The starting design was an antibody Fv with a heavy chain (HC) and a light chain (LC): VH: DVQLQESGPSLVKPSQTLSLTCSVTGDLKKLLVGSWIRKFPGNRLEYMGYVNYGGNTIYNPSLKSRISITRDTSKNQYYLDLNSVTTEDTATYYCANQLKGYWGQGTLVTVSA VL: DIVLTQSPATLSVTPGNSVSLSCRASQSVEKQLHWYQQKSHESPRLLIKFASKSMSGIPSRFSGSGSGTDFTLSINSVETEDFGMYFCQQVDKNPQTFGGGTKLEIK

Its target was the putative phosphatase YieH from Flavobacteriaceae, or possibly one domain of it: MKQYKCVIFDCDGVLVDSEPVSIQVLVDIANEYGANIDLAYGMEHFKGSFFDACKRMISELAQKELPDSLESEYRQRSLKLLKKI

Predicted structure:
Amino acid sequence: MKQYKCVIFDCDGVLVDSEPVSIQVLVDIANEYGANIDLAYGMEHFKGSFFDACKRMISELAQKELPDSLESEYRQRSLKLLKKI
Amino acid sequence: DVQLQESGPSLVKPSQTLSLTCSVTGDLKKLLVGSWIRKFPGNRLEYMGYVNYGGNTIYNPSLKSRISITRDTSKNQYYLDLNSVTTEDTATYYCANQLKGYWGQGTLVTVSA
Amino acid sequence: DIVLTQSPATLSVTPGNSVSLSCRASQSVEKQLHWYQQKSHESPRLLIKFASKSMSGIPSRFSGSGSGTDFTLSINSVETEDFGMYFCQQVDKNPQTFGGGTKLEIK
Repeated sequence: MKQYKCVIFDCDGVLVDSEPVSIQVLVDIANEYGANIDLAYGMEHFKGSFFDACKRMISELAQKELPDSLESEYRQRSLKLLKKI
Repeated sequence: DVQLQESGPSLVKPSQTLSLTCSVTGDLKKLLVGSWIRKFPGNRLEYMGYVNYGGNTIYNPSLKSRISITRDTSKNQYYLDLNSVTTEDTATYYCANQLKGYWGQGTLVTVSA
Repeated sequence: DIVLTQSPATLSVTPGNSVSLSCRASQSVEKQLHWYQQKSHESPRLLIKFASKSMSGIPSRFSGSGSGTDFTLSINSVETEDFGMYFCQQVDKNPQTFGGGTKLEIK
């Protein structure tokens, strides 16, 4: 049974879903900004983490400032893909 | 805190490979990217490239045929190899994580016959 | 490559006066621009990241502004410890590039 470590209790945050499909979405977004990582990195470091922590990691990997809209884009893409599963 | 330190030869002959090491100490989990930057005589700075956690690299295209940046996470080190050097590669070499503002002390490498 | 042009090349200032240093990019880099100070025989010190965000521990007299192609580093009430080289760096496009620097010296 998969154990979710990130449960949404806070109106201000989005927990990163542990499903590989959801992690791949964040990896894809990260790579659009130049993070240059793969799914294995995402599964090791994004899985079960709060989105803000992942955003800080992606900013360092890409060496760029990320937009405030990053969380909403992740949520939008993740929800769309999870509905198709 | 994180500290970076360059090490390697201070003198390299033309046509040889310049090899430098960046040693990372302190909270090692915080350093996801390692960059190399060099400063030529006359205060011109040049970004050379980086390596990230997964070993993936981005290089300055002007150096792409000669440069290799690698890492060894078990030793908390990353490396610069610059092949086929000429006297125009004489510079102070820095390892850095620019976004976090961590820079090594710099090491002067002179390329001379 | 994106060319960053810094002006003036040298700026002589009496301590206590305020100055502005210019960095102009050959094409838009949005806000992906950093400012560094480098004193003699020292490593570069990151002052301002992403055009306007001050690093922890940087005196409040330093501030950055601008977006796109035109960027300014302002130093209010220059102190004797501020002299040295100042560089801008764009991190928007590979290769990242630096400006040629502005030398700030005591008048």

All structures and binding effects were computed, not measured. Residues are numbered sequentially along each chain rather than by an antibody scheme, and those without an HC or LC label belong to the target.

The Fv sat across two target helices and their adjoining loops. HC L32 and HC V33 covered the helical patch around M57 and L61, while nearby E60 formed a salt bridge with HC K100 and a hydrogen bond with HC N97. CDR-H2 hydrogen-bonded to the backbone of the G34–N36 loop and laid HC Y53 against Y41. On the other loop, LC Q32 and LC F50 rested against K64 and E65, and LC K53 paired with the charge of E65.

## Mutant 1: CDR-H1 and CDR-L2

HC L32I + LC F50N was computed to be strongly unfavorable relative to the starting design, which remained the current lead. HC L32 had contacted M57, E60 and L61, and the LC F50 ring had covered K64 and E65. The mutant could not be placed reliably on the target. Altered branching or loss of the ring may have spoiled the packing, but the two were not separated.

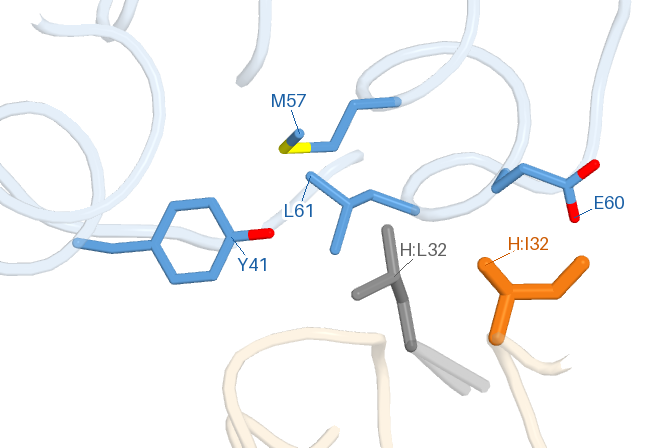
HC L32I beside target Y41, M57, E60 and L61, with the old side chain gray, the new one orange and target residues blue. These views use one predicted model apiece and draw its polar contacts as dashes; the text counts only contacts that most of the models share.

## Mutant 2: CDR-H2

HC Y50W + HC I58E was computed to be neutral and was not kept. HC W50 leaned on N36 in place of the tyrosine's hydrogen bond to the G34 backbone, and HC E58 lost a marginal contact with N36. HC N52 gained packing against L61, while HC L99 lost its backbone bond to Q63. These gains and losses may have offset one another.

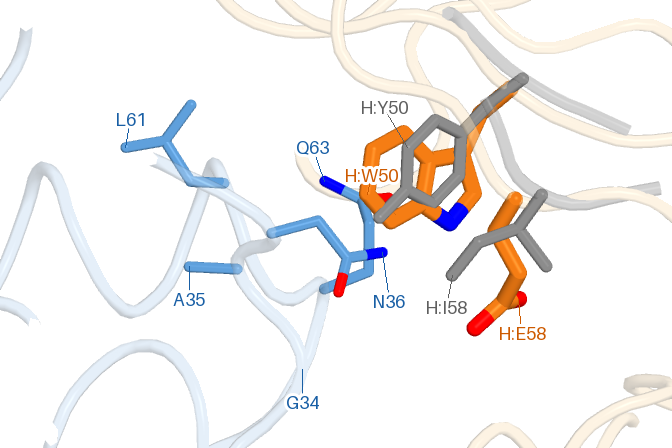
HC Y50W + HC I58E with target G34, A35, N36, L61 and Q63.

## Mutant 3: CDR-H3

HC L99P was computed to be favorable and became the current lead. The leucine had lain against S59 and E60, with a backbone bond to Q63, whereas the proline sat against E60 and Q63. Framework residue HC Y47 gained a hydrogen bond to Q63, and HC V33 and HC Y50 added packing, although HC Y53 lost its bond to E44. Proline restricts the backbone and may have favored a loop shape that seated its neighbors better.

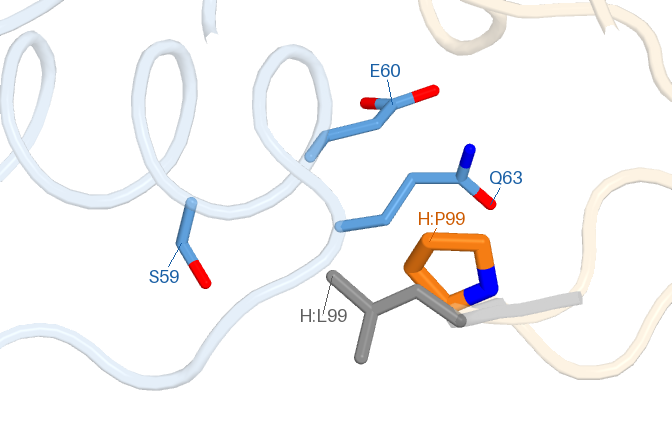
HC L99P with target S59, E60 and Q63.

## Mutant 4: CDR-H1, CDR-H2 and CDR-L3

The combination HC V33L + HC N52I + HC T57S + LC Q96R was computed to be unfavorable. HC L33 met L61 and Q63, LC R96 bonded to the A62 backbone, and HC S57 made no stable contact. HC I52 packed against I37 and L61, but its nonpolar side chain could not replace the asparagine's bonds to the A35 and N36 backbone. That loss was a plausible cause, though it was not isolated.

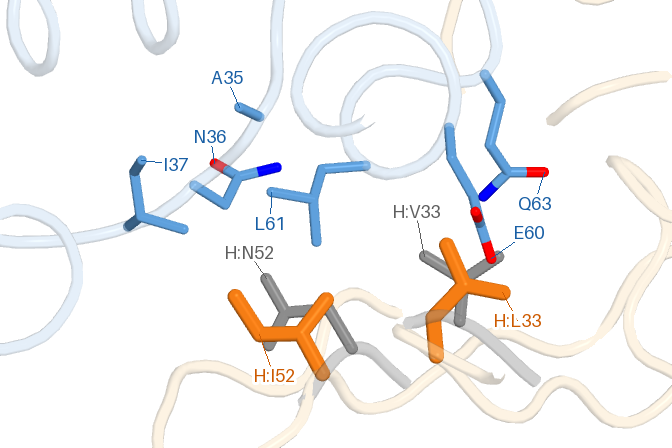
HC N52I + HC V33L with target A35, N36, I37, L61 and Q63.

## Mutant 5: CDR-L2

For LC F50Y, the computed effect was neutral, and phenylalanine was retained. Both rings lay against K64 and E65, suggesting that the site tolerated an added hydroxyl. New hydrogen bonds from HC S35 to Q63 and from the HC T57 backbone to N36 brought no evident benefit.

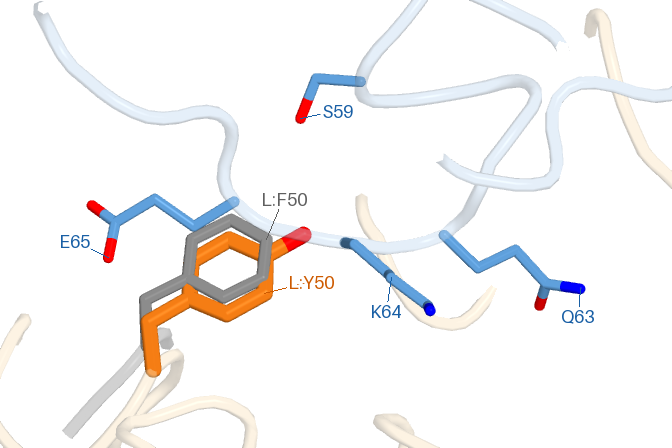
LC F50Y with target S59, Q63, K64 and E65.

## Mutant 6: CDR-H1

HC L31F was computed to be unfavorable. The leucine had only grazed E60, and the mutant had no dependable bound structure, so the contacts did not explain the result. A bulky ring may have disturbed the loop carrying HC L32 and HC V33.

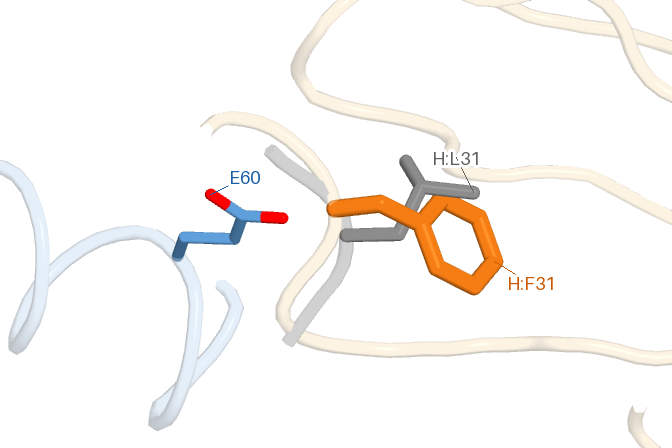
HC L31F near target E60.

## Mutant 7: Both chains

Together, HC V33T + HC P99V + LC F50W + LC Q96E were computed to be strongly unfavorable, and no reliable binding mode emerged. The mutations removed the beneficial proline, added polarity beside L61, enlarged the ring at K64 and E65, and placed an acid near Q63. Any of these could have contributed.

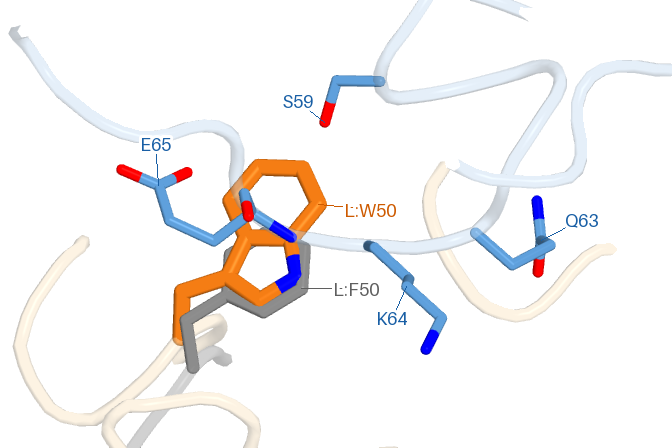
LC F50W with target S59, Q63, K64 and E65.

## Mutant 8: CDR-H2, CDR-L1 and CDR-L3

HC Y53L + HC N56D + LC Q32Y + LC Q96M was computed to be highly unfavorable. In the current lead, HC Y53 touched Y41 and LC Q96 brushed Q63, while HC N56 and LC Q32 bonded to the backbone of N36 and E65, respectively. The new contacts could not be established. Replacing the backbone-binding amides may have loosened the hold on both target loops.

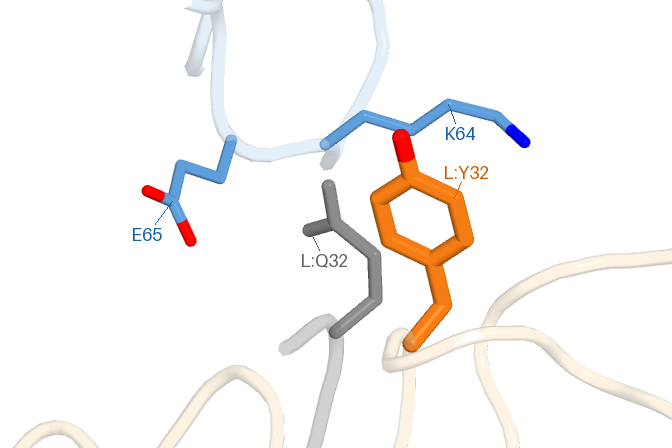
LC Q32Y with target K64 and E65.

## Mutant 9: CDR-H3

The single mutation HC K100S was computed to be strongly unfavorable. The lysine had both packed against E60 and formed a salt bridge with it, and with serine the complex could not be modelled with confidence. Serine is short and uncharged, so this position probably needed reach and positive charge to engage the glutamate.

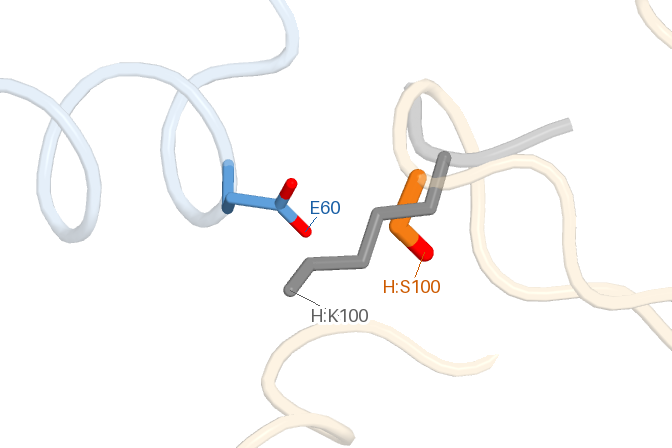
HC K100S near target E60.

## Mutant 10: CDR-H2, CDR-H3 and CDR-L3

An unfavorable effect was computed for HC N56T + HC K100R + LC D92G + LC Q96Y. HC R100 preserved the E60 salt bridge, and LC Y96 added packing against Q63. However, HC T56 touched N36 without bonding to its backbone, LC G92 lost the backbone bond to K64, and LC Q32 no longer packed against E65. The cost more likely arose at these loops than at the arginine.

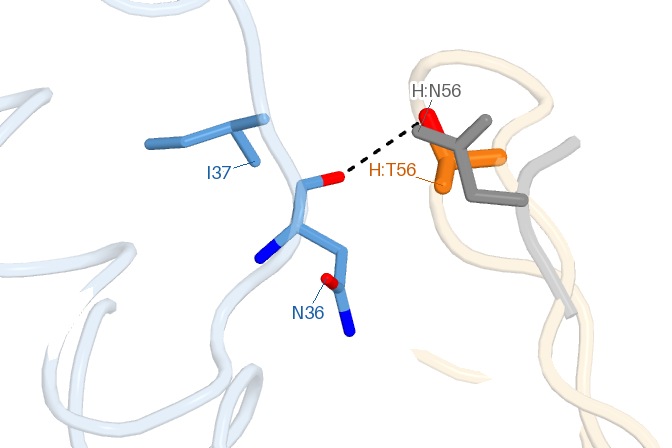
HC N56T with target N36 and I37.

## Mutant 11: CDR-H1, CDR-H2 and CDR-L2

HC V33S + HC N52H + HC Y53M + LC F50N was computed to be strongly unfavorable, and its placement on the target was uncertain. Smaller polar residues replaced the nonpolar side chains at E60/L61 and K64/E65, and the partners of A35, N36 and Y41 changed as well. LC F50N had also appeared in mutant 1, which cast suspicion on it without isolating its effect.

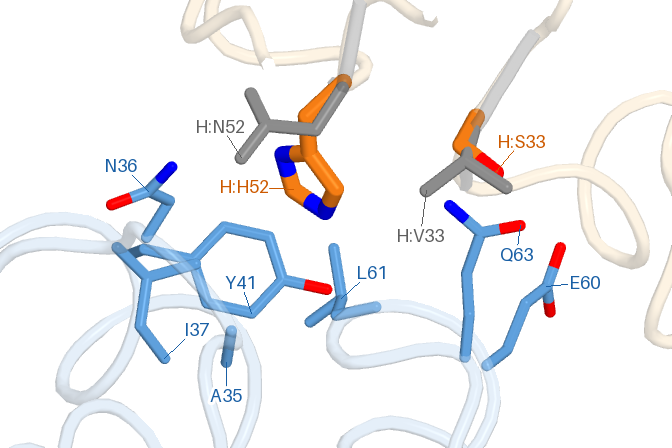
HC N52H + HC V33S, superimposed on the earlier design's pose, with target A35, N36, E60 and L61.

## Mutant 12: Heavy-chain CDRs

The set HC L31E + HC L32P + HC T57D + HC N97S was computed to be highly unfavorable and gave no trustworthy complex. It removed the leucine covering M57, E60 and L61 and shortened the asparagine that bonded to E60. The new acids replaced residues that had only skimmed E60 and N36. Lost packing, a distorted CDR-H1 and repulsion from E60 were all possible causes.

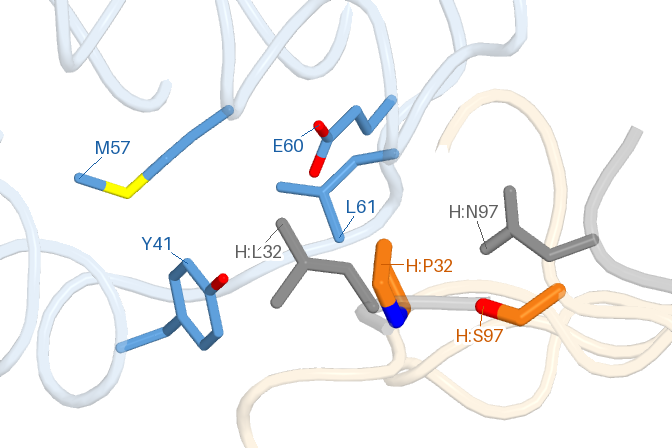
HC L32P + HC N97S with target Y41, M57, E60 and L61.

## Mutant 13: CDR-H2 and CDR-H3

HC Y53Q + HC Q98T was computed to be strongly favorable, and both mutations joined HC L99P in the current lead. HC Q53 kept the packing against Y41 and added a hydrogen bond to it. HC T98 hydrogen-bonded to Q63, which the glutamine had scarcely reached. The HC T57 backbone also bonded to N36, although HC V33 and HC Y50 lost some packing. The new polar contacts probably drove the gain, but neither mutation was tested alone.

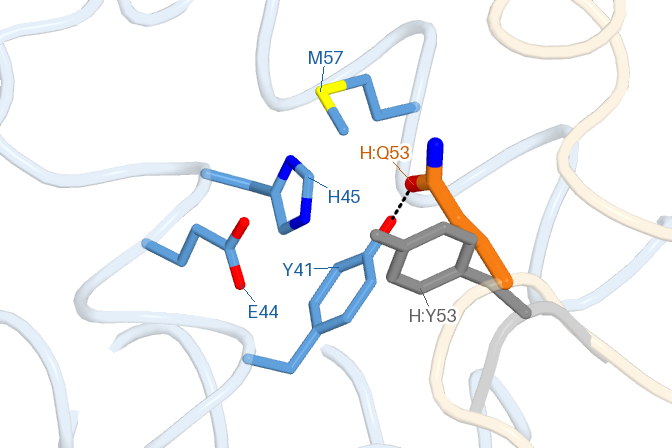
HC Y53Q with target Y41, E44, H45 and M57.

## Mutant 14: CDR-H2

HC Q53D was computed to be neutral, leaving the current lead unchanged. Like glutamine, aspartate both packed against Y41 and hydrogen-bonded to it. A polar partner for this tyrosine appeared to matter more than exact length or charge.

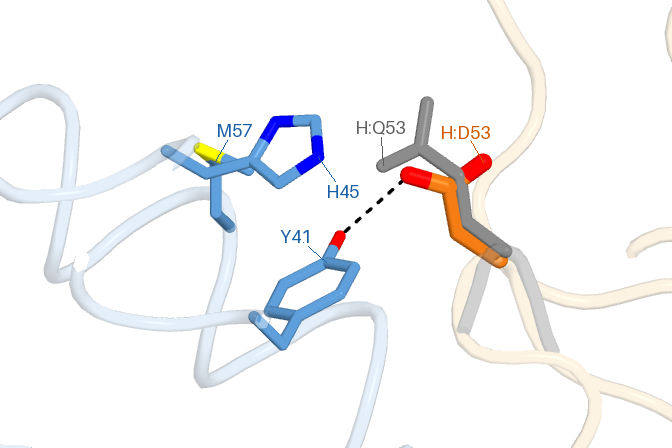
HC Q53D with target Y41, H45 and M57.

## Mutant 15: CDR-H1

Essentially no change was computed for HC L31I, and it was not adopted. Isoleucine, like leucine, made only glancing contact with E60. This peripheral position seemed to accept an aliphatic residue of the same size more readily than the phenylalanine of mutant 6.

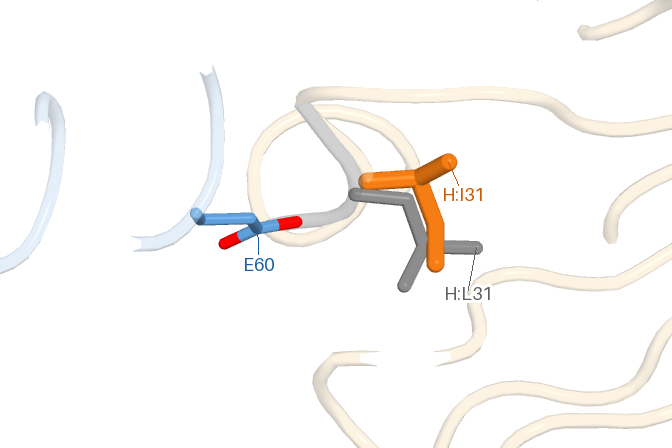
HC L31I near target E60.

## Mutant 16: CDR-H1 and CDR-H2

HC L31I + HC G34W + HC Q53D + HC I58Y was computed to be favorable and became the current lead. HC D53 preserved the interactions with Y41. HC I31, HC W34 and HC Y58 made no persistent target contact, and the packing of HC I58 against N36 was lost, so the contacts did not account for the gain. Because HC L31I and HC Q53D had each been neutral alone, one or both new aromatic residues may have helped indirectly, perhaps by supporting the binding loops.

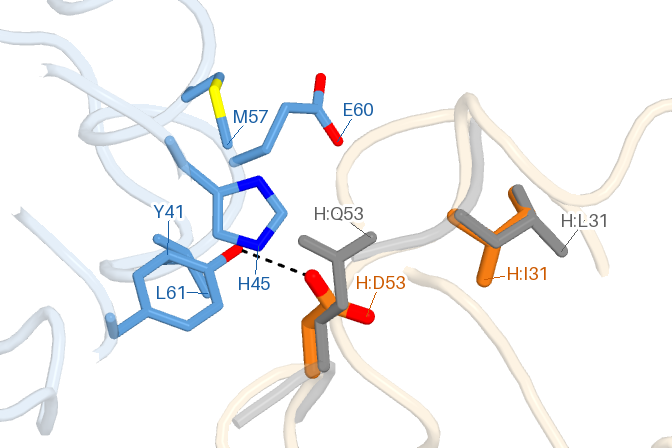
HC Q53D + HC L31I with target Y41, H45, M57, E60 and L61.

## The final design and what the predictions favored

Mutant 16 was the best design overall and was computed to be far more favorable than the start. It carried HC L31I + HC G34W + HC Y53D + HC I58Y + HC Q98T + HC L99P, with the LC unchanged.

Its sequence was: VH: DVQLQESGPSLVKPSQTLSLTCSVTGDLKKILVWSWIRKFPGNRLEYMGYVNDGGNTYYNPSLKSRISITRDTSKNQYYLDLNSVTTEDTATYYCANTPKGYWGQGTLVTVSA VL: DIVLTQSPATLSVTPGNSVSLSCRASQSVEKQLHWYQQKSHESPRLLIKFASKSMSGIPSRFSGSGSGTDFTLSINSVETEDFGMYFCQQVDKNPQTFGGGTKLEIK

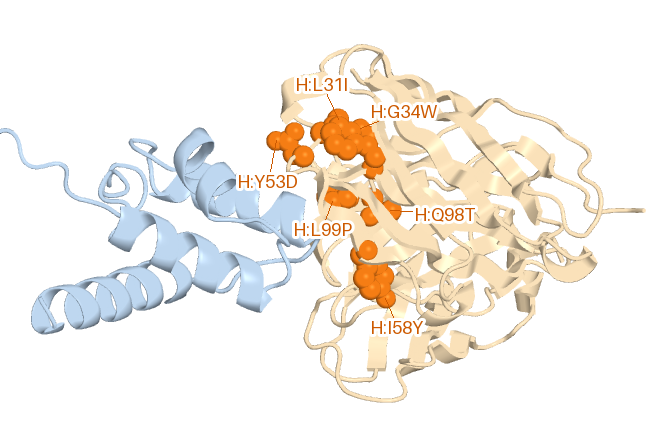
The whole final complex, with the target pale blue, the binder pale orange and side chains that differ from the start as orange spheres.

On the target's helices, the predictions favored nonpolar side chains at HC L32 and HC V33 over the M57/L61 patch, a long positive residue at HC 100 for E60, and a hydrogen-bonding glutamine or aspartate at HC 53 for Y41. Around Q63, they favored proline at HC 99, with threonine at HC 98 supplying a hydrogen bond. The best designs held the exposed loop backbones with the amides of HC N52, HC N56 and LC Q32. They also kept phenylalanine at LC 50 against K64 and E65, where tyrosine served about equally well, and LC K53 opposite E65.

The clearest changes to avoid, each tested alone, were a short neutral residue in place of HC K100 and a bulky ring at HC 31. Less directly, the combined mutants argued against replacing the backbone-binding amides, reshaping HC L32, or putting small polar residues at HC 33 and LC 50.